# Sequence changes in a minibinder against a *Cecembia lonarensis* protein

The target is a secretion system C-terminal sorting domain-containing protein from *Cecembia lonarensis*.

Target sequence: MVYQDGSNLLSSIVAIKVLERPEPIITLGYVLKENQNSHLNSVQLDVNFKHLKTPVQQVAFYVNDVFLGSSNSFPFTYIWDYVLPGSYRVKAIATDDFGGELVSDYIMVEIDQPNATQEEQGPLLINYSIGPNPTLDYLNLLFDSLESGWDIEVDIIGMSGDQAESYRTIMIGNEVTLDLGHLRPGSYLIYLKGSQKQFPVKRFVKR

Starting binder sequence: QDFSEEQREAMIQLLIYLANQARRQGIDFSRREVEAILRYLRAFFRDDTISPERKEQIFTQNLALIVASRRRRRRQ

Folding the sequences together gives this model.
């Protein structure tokens, strides 16, 4: 090296490079499991650490930014049992005894979910009213802005879960009448679907 | 086994709540989603390895998590 010509050699030598240690990292992962008794979905949440400067005392887990639970001992695993079908955004926060926190990236956990591509366009929402409720034999549906002649698929689901019907009907004007005379008395959900249309789920009582 | 009156009421409240949250966000339930939730509820309430108090706690927590998921989709 030749720095004898008036180059700023002392500046270069005095410019000491401060070596920084790598930042601590927490990595969140999961394993899908099954509850042994119910056969419902269970999620084992695991964490991995790199470059820790202090011992971790607790890892708290958050699902959709709501506190799920925590683990206070190595390996800081948490069993999230009886998981409802859904799409979940999960993160972990590790803490030490000195108020230090280490936050993971989010991960996505999908339980019995349909293809997410369908959500990009969003279906057209059509409001409607139902009556009478309670009903005896006939239930009338009155739609706010649907033209006549459209096919509508009607699903009627008993709240006990053991009675469900599906049939197609064609609207006359902005309303349709359902013959429910064969349904047992009870509470029912009505679910409507049309091509590229969504409808609110409603409950009615059958007498 | 048939559900208790309390369990059946909890199922009704859940489905109505989810339907109302979806309506406020311009989202409806799919048939597949309703069927999946009903299967869950039957299996969950038949599980006899957990106390009724623990079941209520788990159910309430899991409901809050799924409701938060629906709100997040709306904010886009």
């Amino acid at each position: 090296m030749v720095y004898q010509d008036g180059s700023n050699l002392l500046s270069s030598i005095v410019a000491i490079k401060v070596l920084e240690r790598p930042e601590p990292i927490i990595t969140l992962g999961y394993v899908l499991k099954e509850n042994q008794n119910s056969h419902l979905n269970s999620v084992q949440l695991d964490v991995n650490f790199k470059h820790l400067k202090t011992p971790v005392q607790q890892v708290a887990f958050y699902v959709n930014d709501v506190f799920l639970g925590s683990s206070n001992s190595f390996p800081f695993t948490y069993i999230w049992d009886y998981v409802l079908p859904g799409s979940y955004r999960v993160k972990a926060i590790a803490t030490d005894d000195f108020g230090g926190e280490l936050v993971s990236d989010y991960i996505m956990v999908e339980i019995d979910q349909p293809n997410a591509t369908q959500e990009e366009q969003g279906p057209l929402l059509i409001n409607y009213s139902i009556g009478p409720n309670p009903t005896l034999d006939y239930l009338n549906l009155l739609f706010d802005s649907l033209e006549s002649g459209w096919d509508i698929e009607v699903d009627i689901i008993g709240m006990s879960g053991d009675q469900a019907e599906s049939y197609r009907t064609i609207m006359i004007g902005n309303e349709v009448t359902l013959d429910l005379g064969h349904l047992r008395p009870g509470s029912y959900l009505i679910y409507l679907k049309g091509s590229q249309k969504q409808f609110p789920v409603k409950r009615f009582v059958k007498r | 086994q048939d559900f208790s009156e309390e369990q059946r009421e909890a199922m009704i409240q859940l489905l109505i709540y989810l339907a109302n949250q979806a309506r406020r966000q311009g989202i409806d339930f799919s048939r597949r989603e309703v069927e999946a939730i009903l299967r869950y509820l039957r299996a969950f309430f038949r599980d006899d390895t957990i106390s009724p108090e623990r079941k209520e706690q788990i159910f309430t927590q899991n409901l809050a998590l799924i409701v938060a998921s629906r709100r997040r989709r709306r904010r886009q």

All structures and binding effects described here were predicted by computation, and none was measured in a laboratory.

## L18F/L38R/S69G

L18F/L38R/S69G ranked far higher than the starting design and became the parent sequence. Binder position 18, in the first helix, made no lasting contact as either residue, and position 38, in the second, lost its faint contact with target I157. In the third helix, S69 had hydrogen-bonded to the backbone of target S87, whereas G69 only grazed target N64. The binder also shifted on the target, but these contacts did not explain the gain, and no single change could be credited.

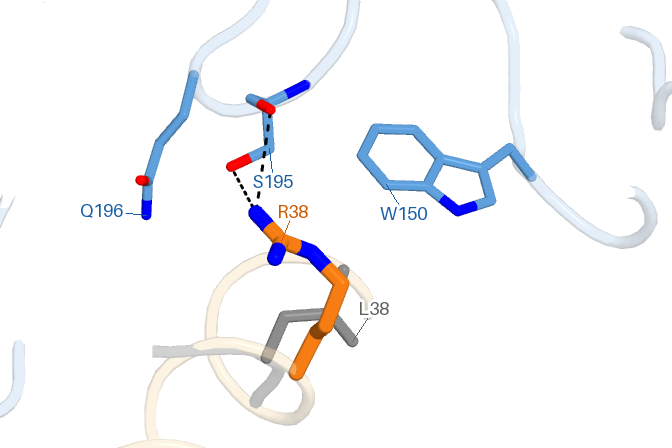
L38R near target W150, S195 and Q196 in superimposed models, with the old side chain gray, the new one orange and target residues blue. Throughout, dashed lines are the polar contacts of just the one model drawn; the text counts only contacts that most of the models share.

## I37E/R38Q/F44W

Predicted binding was greatly reduced by I37E/R38Q/F44W, and the parent sequence was kept. No reliable complex emerged, so only the old contacts of these second-helix positions could be examined. Binder F44 had rested against target L40 and Y82, I37 had brushed target L84 and P85, and R38 had no regular partner. Tryptophan may have been too bulky, or glutamate poorly suited to a nonpolar neighborhood.

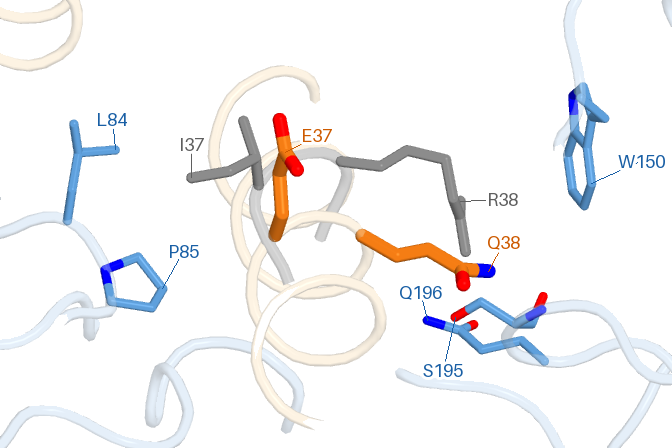
R38Q and I37E overlaid on the parent's pose, with target L84, P85, W150, S195 and Q196.

## R38E/L65Q

The R38E/L65Q mutant underperformed badly in silico and was discarded. Binder L65, in the third helix, had lain against V63, V66 and W80 in the target's strands. Q65 retained the valine contacts and a backbone hydrogen bond to target N64 but lost W80. A polar amide was probably a poor match for this hydrophobic patch. The charge reversal at binder position 38 may also have mattered, although neither residue there held a contact.

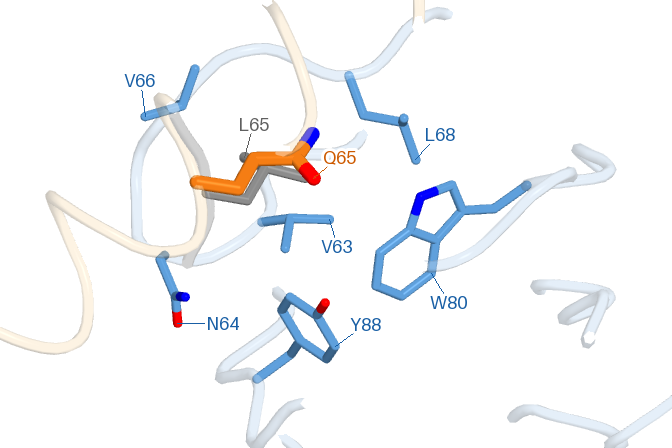
L65Q in superimposed models, with target V63, N64, V66, L68, W80 and Y88.

## E35R/R39L

E35R/R39L improved predicted binding and was carried forward. Neither second-helix position had engaged the target consistently before. In the shifted pose, binder L39 settled against target P114 and A116, while R35 lightly touched target Q113 and A116. Leucine suits the small nonpolar surfaces of proline and alanine, making this added packing a plausible source of the gain, though the changes were not tested separately.

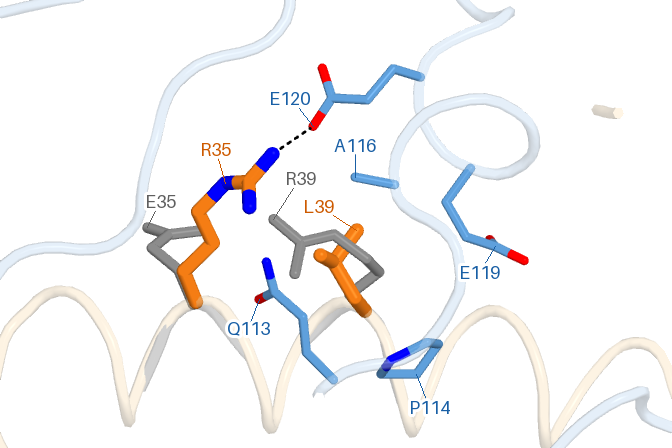
R39L and E35R in superimposed models, with target Q113, P114, A116, E119 and E120.

## R35Y/Y40V/A68I

R35Y/Y40V/A68I ranked far lower, leaving the parent sequence in place. Binder Y40, in the second helix, had spanned target L40, Y82, L84 and P85 and hydrogen-bonded to the Y82 backbone. Valine, short and without a hydroxyl, reached target P114 but lost Y82 entirely. The pose moved, and binder A43 and D47 lost packing as well. Binder Y35 found no partner, while I68, in the third helix, leaned on target V66. Removal of the tyrosine at position 40 seemed the likeliest cause.

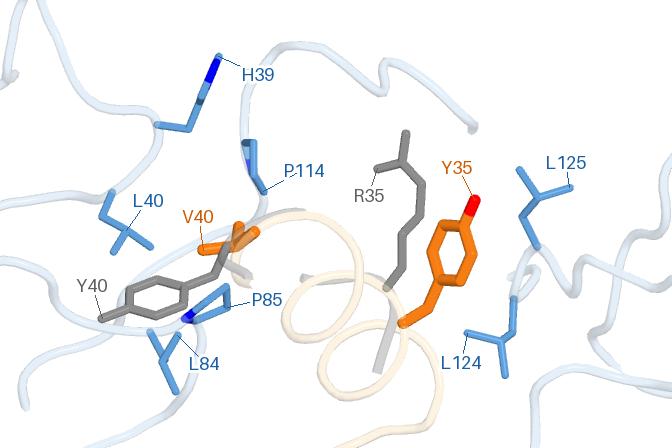
Y40V and R35Y in superimposed models, with target residues including L40, L84, P85 and P114.

## A19L/R31E/R72Q

With A19L/R31E/R72Q, predicted binding was reduced, and the mutant was set aside. In an altered pose, binder L19, in the first helix, gained contact with target V201. At third-helix position 72, glutamine removed a positive charge from beside target R89 and hydrogen-bonded to target D65 and the N64 backbone. Binder E31, in the second helix, bonded to target S166 but brought a negative charge close to target D155. That repulsion, or the loss of binder A36 and D47 contacts with target P85 and N37, may have outweighed the additions.

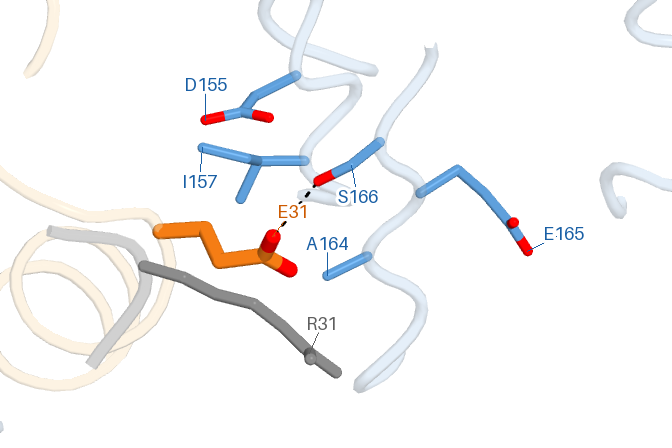
R31E in superimposed models, with target D155, I157, A164, E165 and S166.

## I16R/I66L/R72Q

I16R/I66L/R72Q outperformed the parent sequence in silico and replaced it. Binder Q72 again exchanged the like-charge encounter with target R89 for hydrogen bonds to target N64 and D65. In the third helix, L66 met target L84 and Y88 as isoleucine had, and first-helix position 16 stayed out of steady contact. The pose adjusted, and binder Y40 picked up target V83. R72Q offered the clearest chemical rationale, but it had also been present in the preceding, lower-ranked mutant, so the accompanying changes evidently mattered.

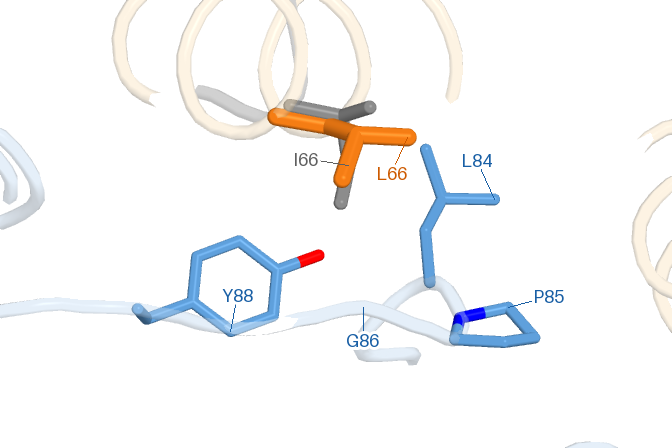
I66L with target L84, P85, G86 and Y88.

## F44Y/R46I/I58L

A large drop in rank followed F44Y/R46I/I58L, which was not retained. Binder R46, in the second helix, had formed a salt bridge with target E120 that isoleucine could not replace. Binder Y44 kept target Y82 but lost target L40, while third-helix L58 preserved the contact with Y82. As the binder moved, its L39 also left target P114. New polar contacts elsewhere, including a salt bridge from binder D2 to target R168, apparently did not compensate.

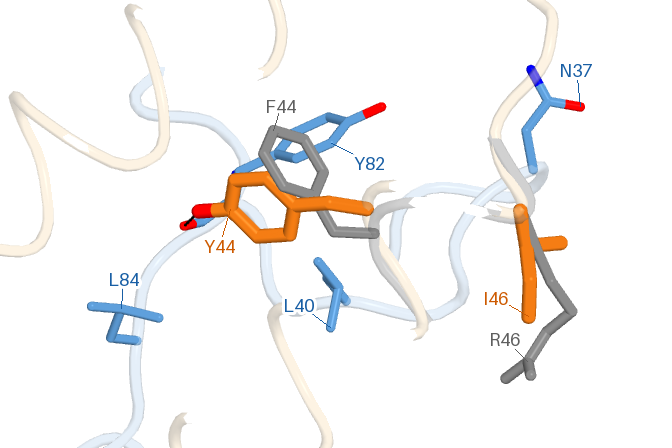
F44Y and R46I in superimposed models, with target N37, L40, Y82 and L84.

## A43S/F44Y/L65F

Predicted binding was essentially unchanged by A43S/F44Y/L65F, so the parent sequence stood. Binder S43, in the second helix, was still small and stayed against target L40. Y44 this time reached both target L40 and Y82, which suggested that F44Y alone had not caused the previous drop. Binder F65 kept the leucine's partners and extended to target F67, L68 and Y88. The patch thus accommodated an aromatic ring, but broader contact brought no net gain in this combination.

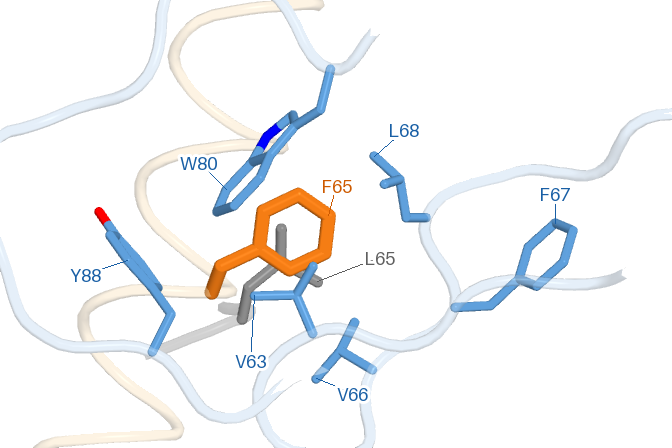
L65F with target V63, V66, F67, L68, W80 and Y88.

## R35Q/Y40F/L63E

R35Q/Y40F/L63E ranked far below the parent sequence and was rejected. Its placement on the target was too uncertain to assign contacts. Phenylalanine at binder position 40 lacked the hydroxyl that presumably bonded to the backbone of target Y82. L63E put a charge where a third-helix leucine had covered hydrophobic target L84. Either could have been costly, whereas binder R35 had only skimmed target Q113.

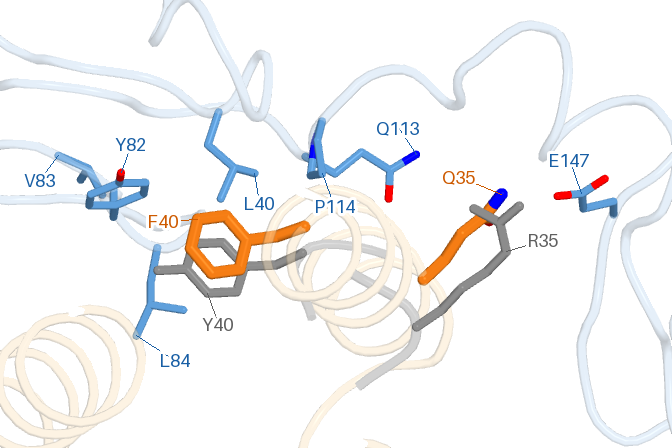
Y40F and R35Q overlaid on the parent's pose, with target residues including L40, Y82, V83, L84 and Q113.

## I37K/A43H/F44L

I37K/A43H/F44L also underperformed by a wide margin in silico, gave no dependable pose and was dropped. Binder A43 had sat against target L40, where histidine may not have fitted. F44L removed the aromatic ring adjoining target L40 and Y82, and I37K introduced a charge near target L84. Their individual effects could not be separated.

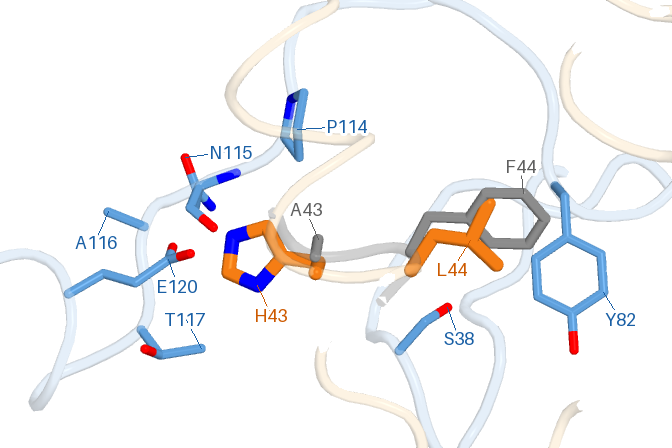
A43H and F44L overlaid on the parent's pose, with target residues including S38, Y82, P114 and E120.

## Q1N/I50L/L65M

The Q1N/I50L/L65M mutant ranked about level with the parent sequence and did not replace it. The binder's first residue remained without a partner, and L50, in the loop after the second helix, maintained contact with target Y82. Despite a shift in pose, binder M65 kept target V63, V66 and W80 and added L68. Like phenylalanine, methionine appeared to supply the hydrophobic surface this patch needed.

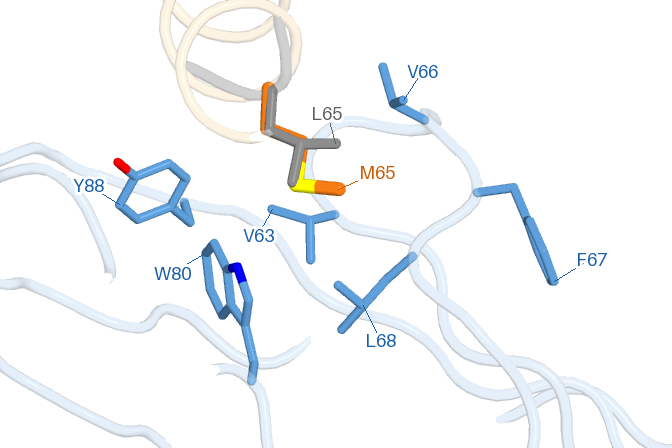
L65M in superimposed models, with target V63, V66, F67, L68, W80 and Y88.

## R35K/F44A/D47S

R35K/F44A/D47S sharply reduced predicted binding and was not adopted. Binder D47, in the loop after the second helix, had lain against target N37 and S38 and hydrogen-bonded to target Y82. Serine made only glancing contacts and lost the bond. Binder A44 still touched target L40 and Y82, though with far less surface to offer, and K35 merely grazed target E120. The pose changed, and binder Y40 traded its bond to target Y82 for others. Shortening the side chains around Y82 probably loosened the fit.

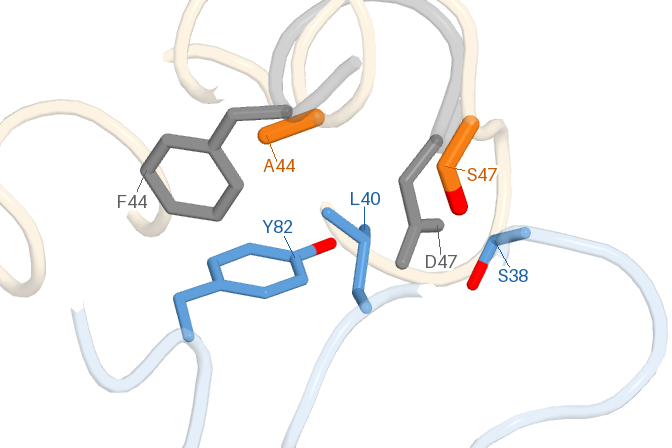
D47S and F44A in superimposed models, with target S38, L40 and Y82.

## Y40L/A43V/D47M

Y40L/A43V/D47M ranked much lower, and the parent sequence was retained. At binder position 40, leucine reached only target Y82 and L84 and made no hydrogen bond. Binder M47 stayed against target N37 and S38 but lost the bond to Y82, while V43 added contact with S38. In the displaced pose, binder N62 also lost its bond to target W80. Nonpolar packing appeared unable to substitute for this hydrogen-bond network.

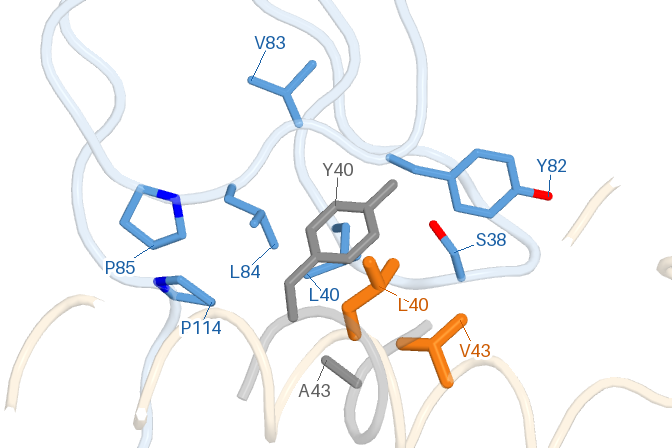
Y40L and A43V with target S38, L40, Y82, V83, L84, P85 and P114.

## N62T/G69H

Predicted binding fell steeply with N62T/G69H, which yielded no trustworthy pose and was discarded. Binder N62, in the third helix, had hydrogen-bonded to target W80 and the backbones of D81 and Y82 while touching L84. Threonine, shorter and branched, was unlikely to reproduce the amide's bonds. Histidine at binder position 69 may also have crowded target N64.

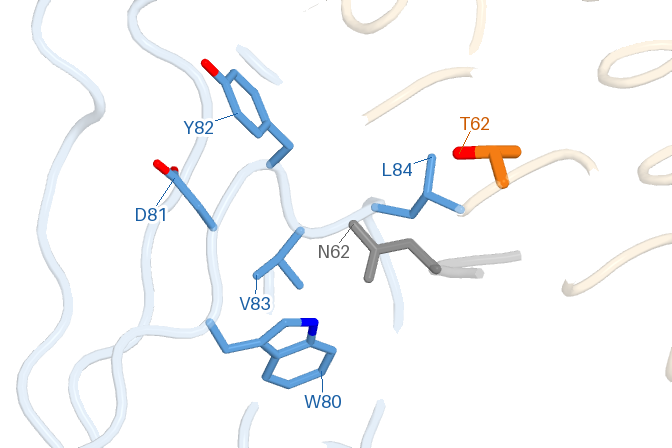
N62T overlaid on the parent's pose, with target W80, D81, Y82, V83 and L84.

## Final design and target preferences

The best design carried I16R/L18F/E35R/L38R/R39L/I66L/S69G/R72Q. It ranked far higher than the starting design, and its interface was predicted with confidence.

Final binder sequence: QDFSEEQREAMIQLLRYFANQARRQGIDFSRREVRAIRLYLRAFFRDDTISPERKEQIFTQNLALLVAGRRQRRRQ

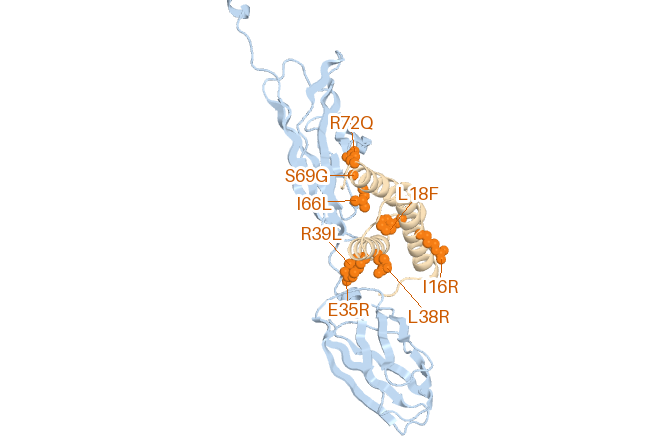
The final complex, with the target pale blue, the binder pale orange and side chains that differ from the start shown as orange spheres.

The predictions favor a binder whose second and third helices surround the target segment from W80 to P85, although every preference is inferred from combined changes. Binder Y40, D47 and N62 supply the central hydrogen bonds, and every mutant replacing one of them ranked far lower. Around them, the models favor an aromatic phenylalanine or tyrosine at binder position 44 and a small residue at 43. They also favor hydrophobic side chains at 50 and 58 against target Y82, and at 59, 63 and 66 against target L84. Binder position 65 accepts leucine, methionine or phenylalanine against target V63, V66 and W80.

At the edges, the preferred design has binder L39 against target P114, R42 and R46 paired with target E120, and neutral Q72 bonded to target N64 and D65. The predictions argue against charges beside target L84, a polar residue at binder position 65, like charges facing target D155 or R89, and exchanging the hydrogen bonds around target Y82 for nonpolar contact.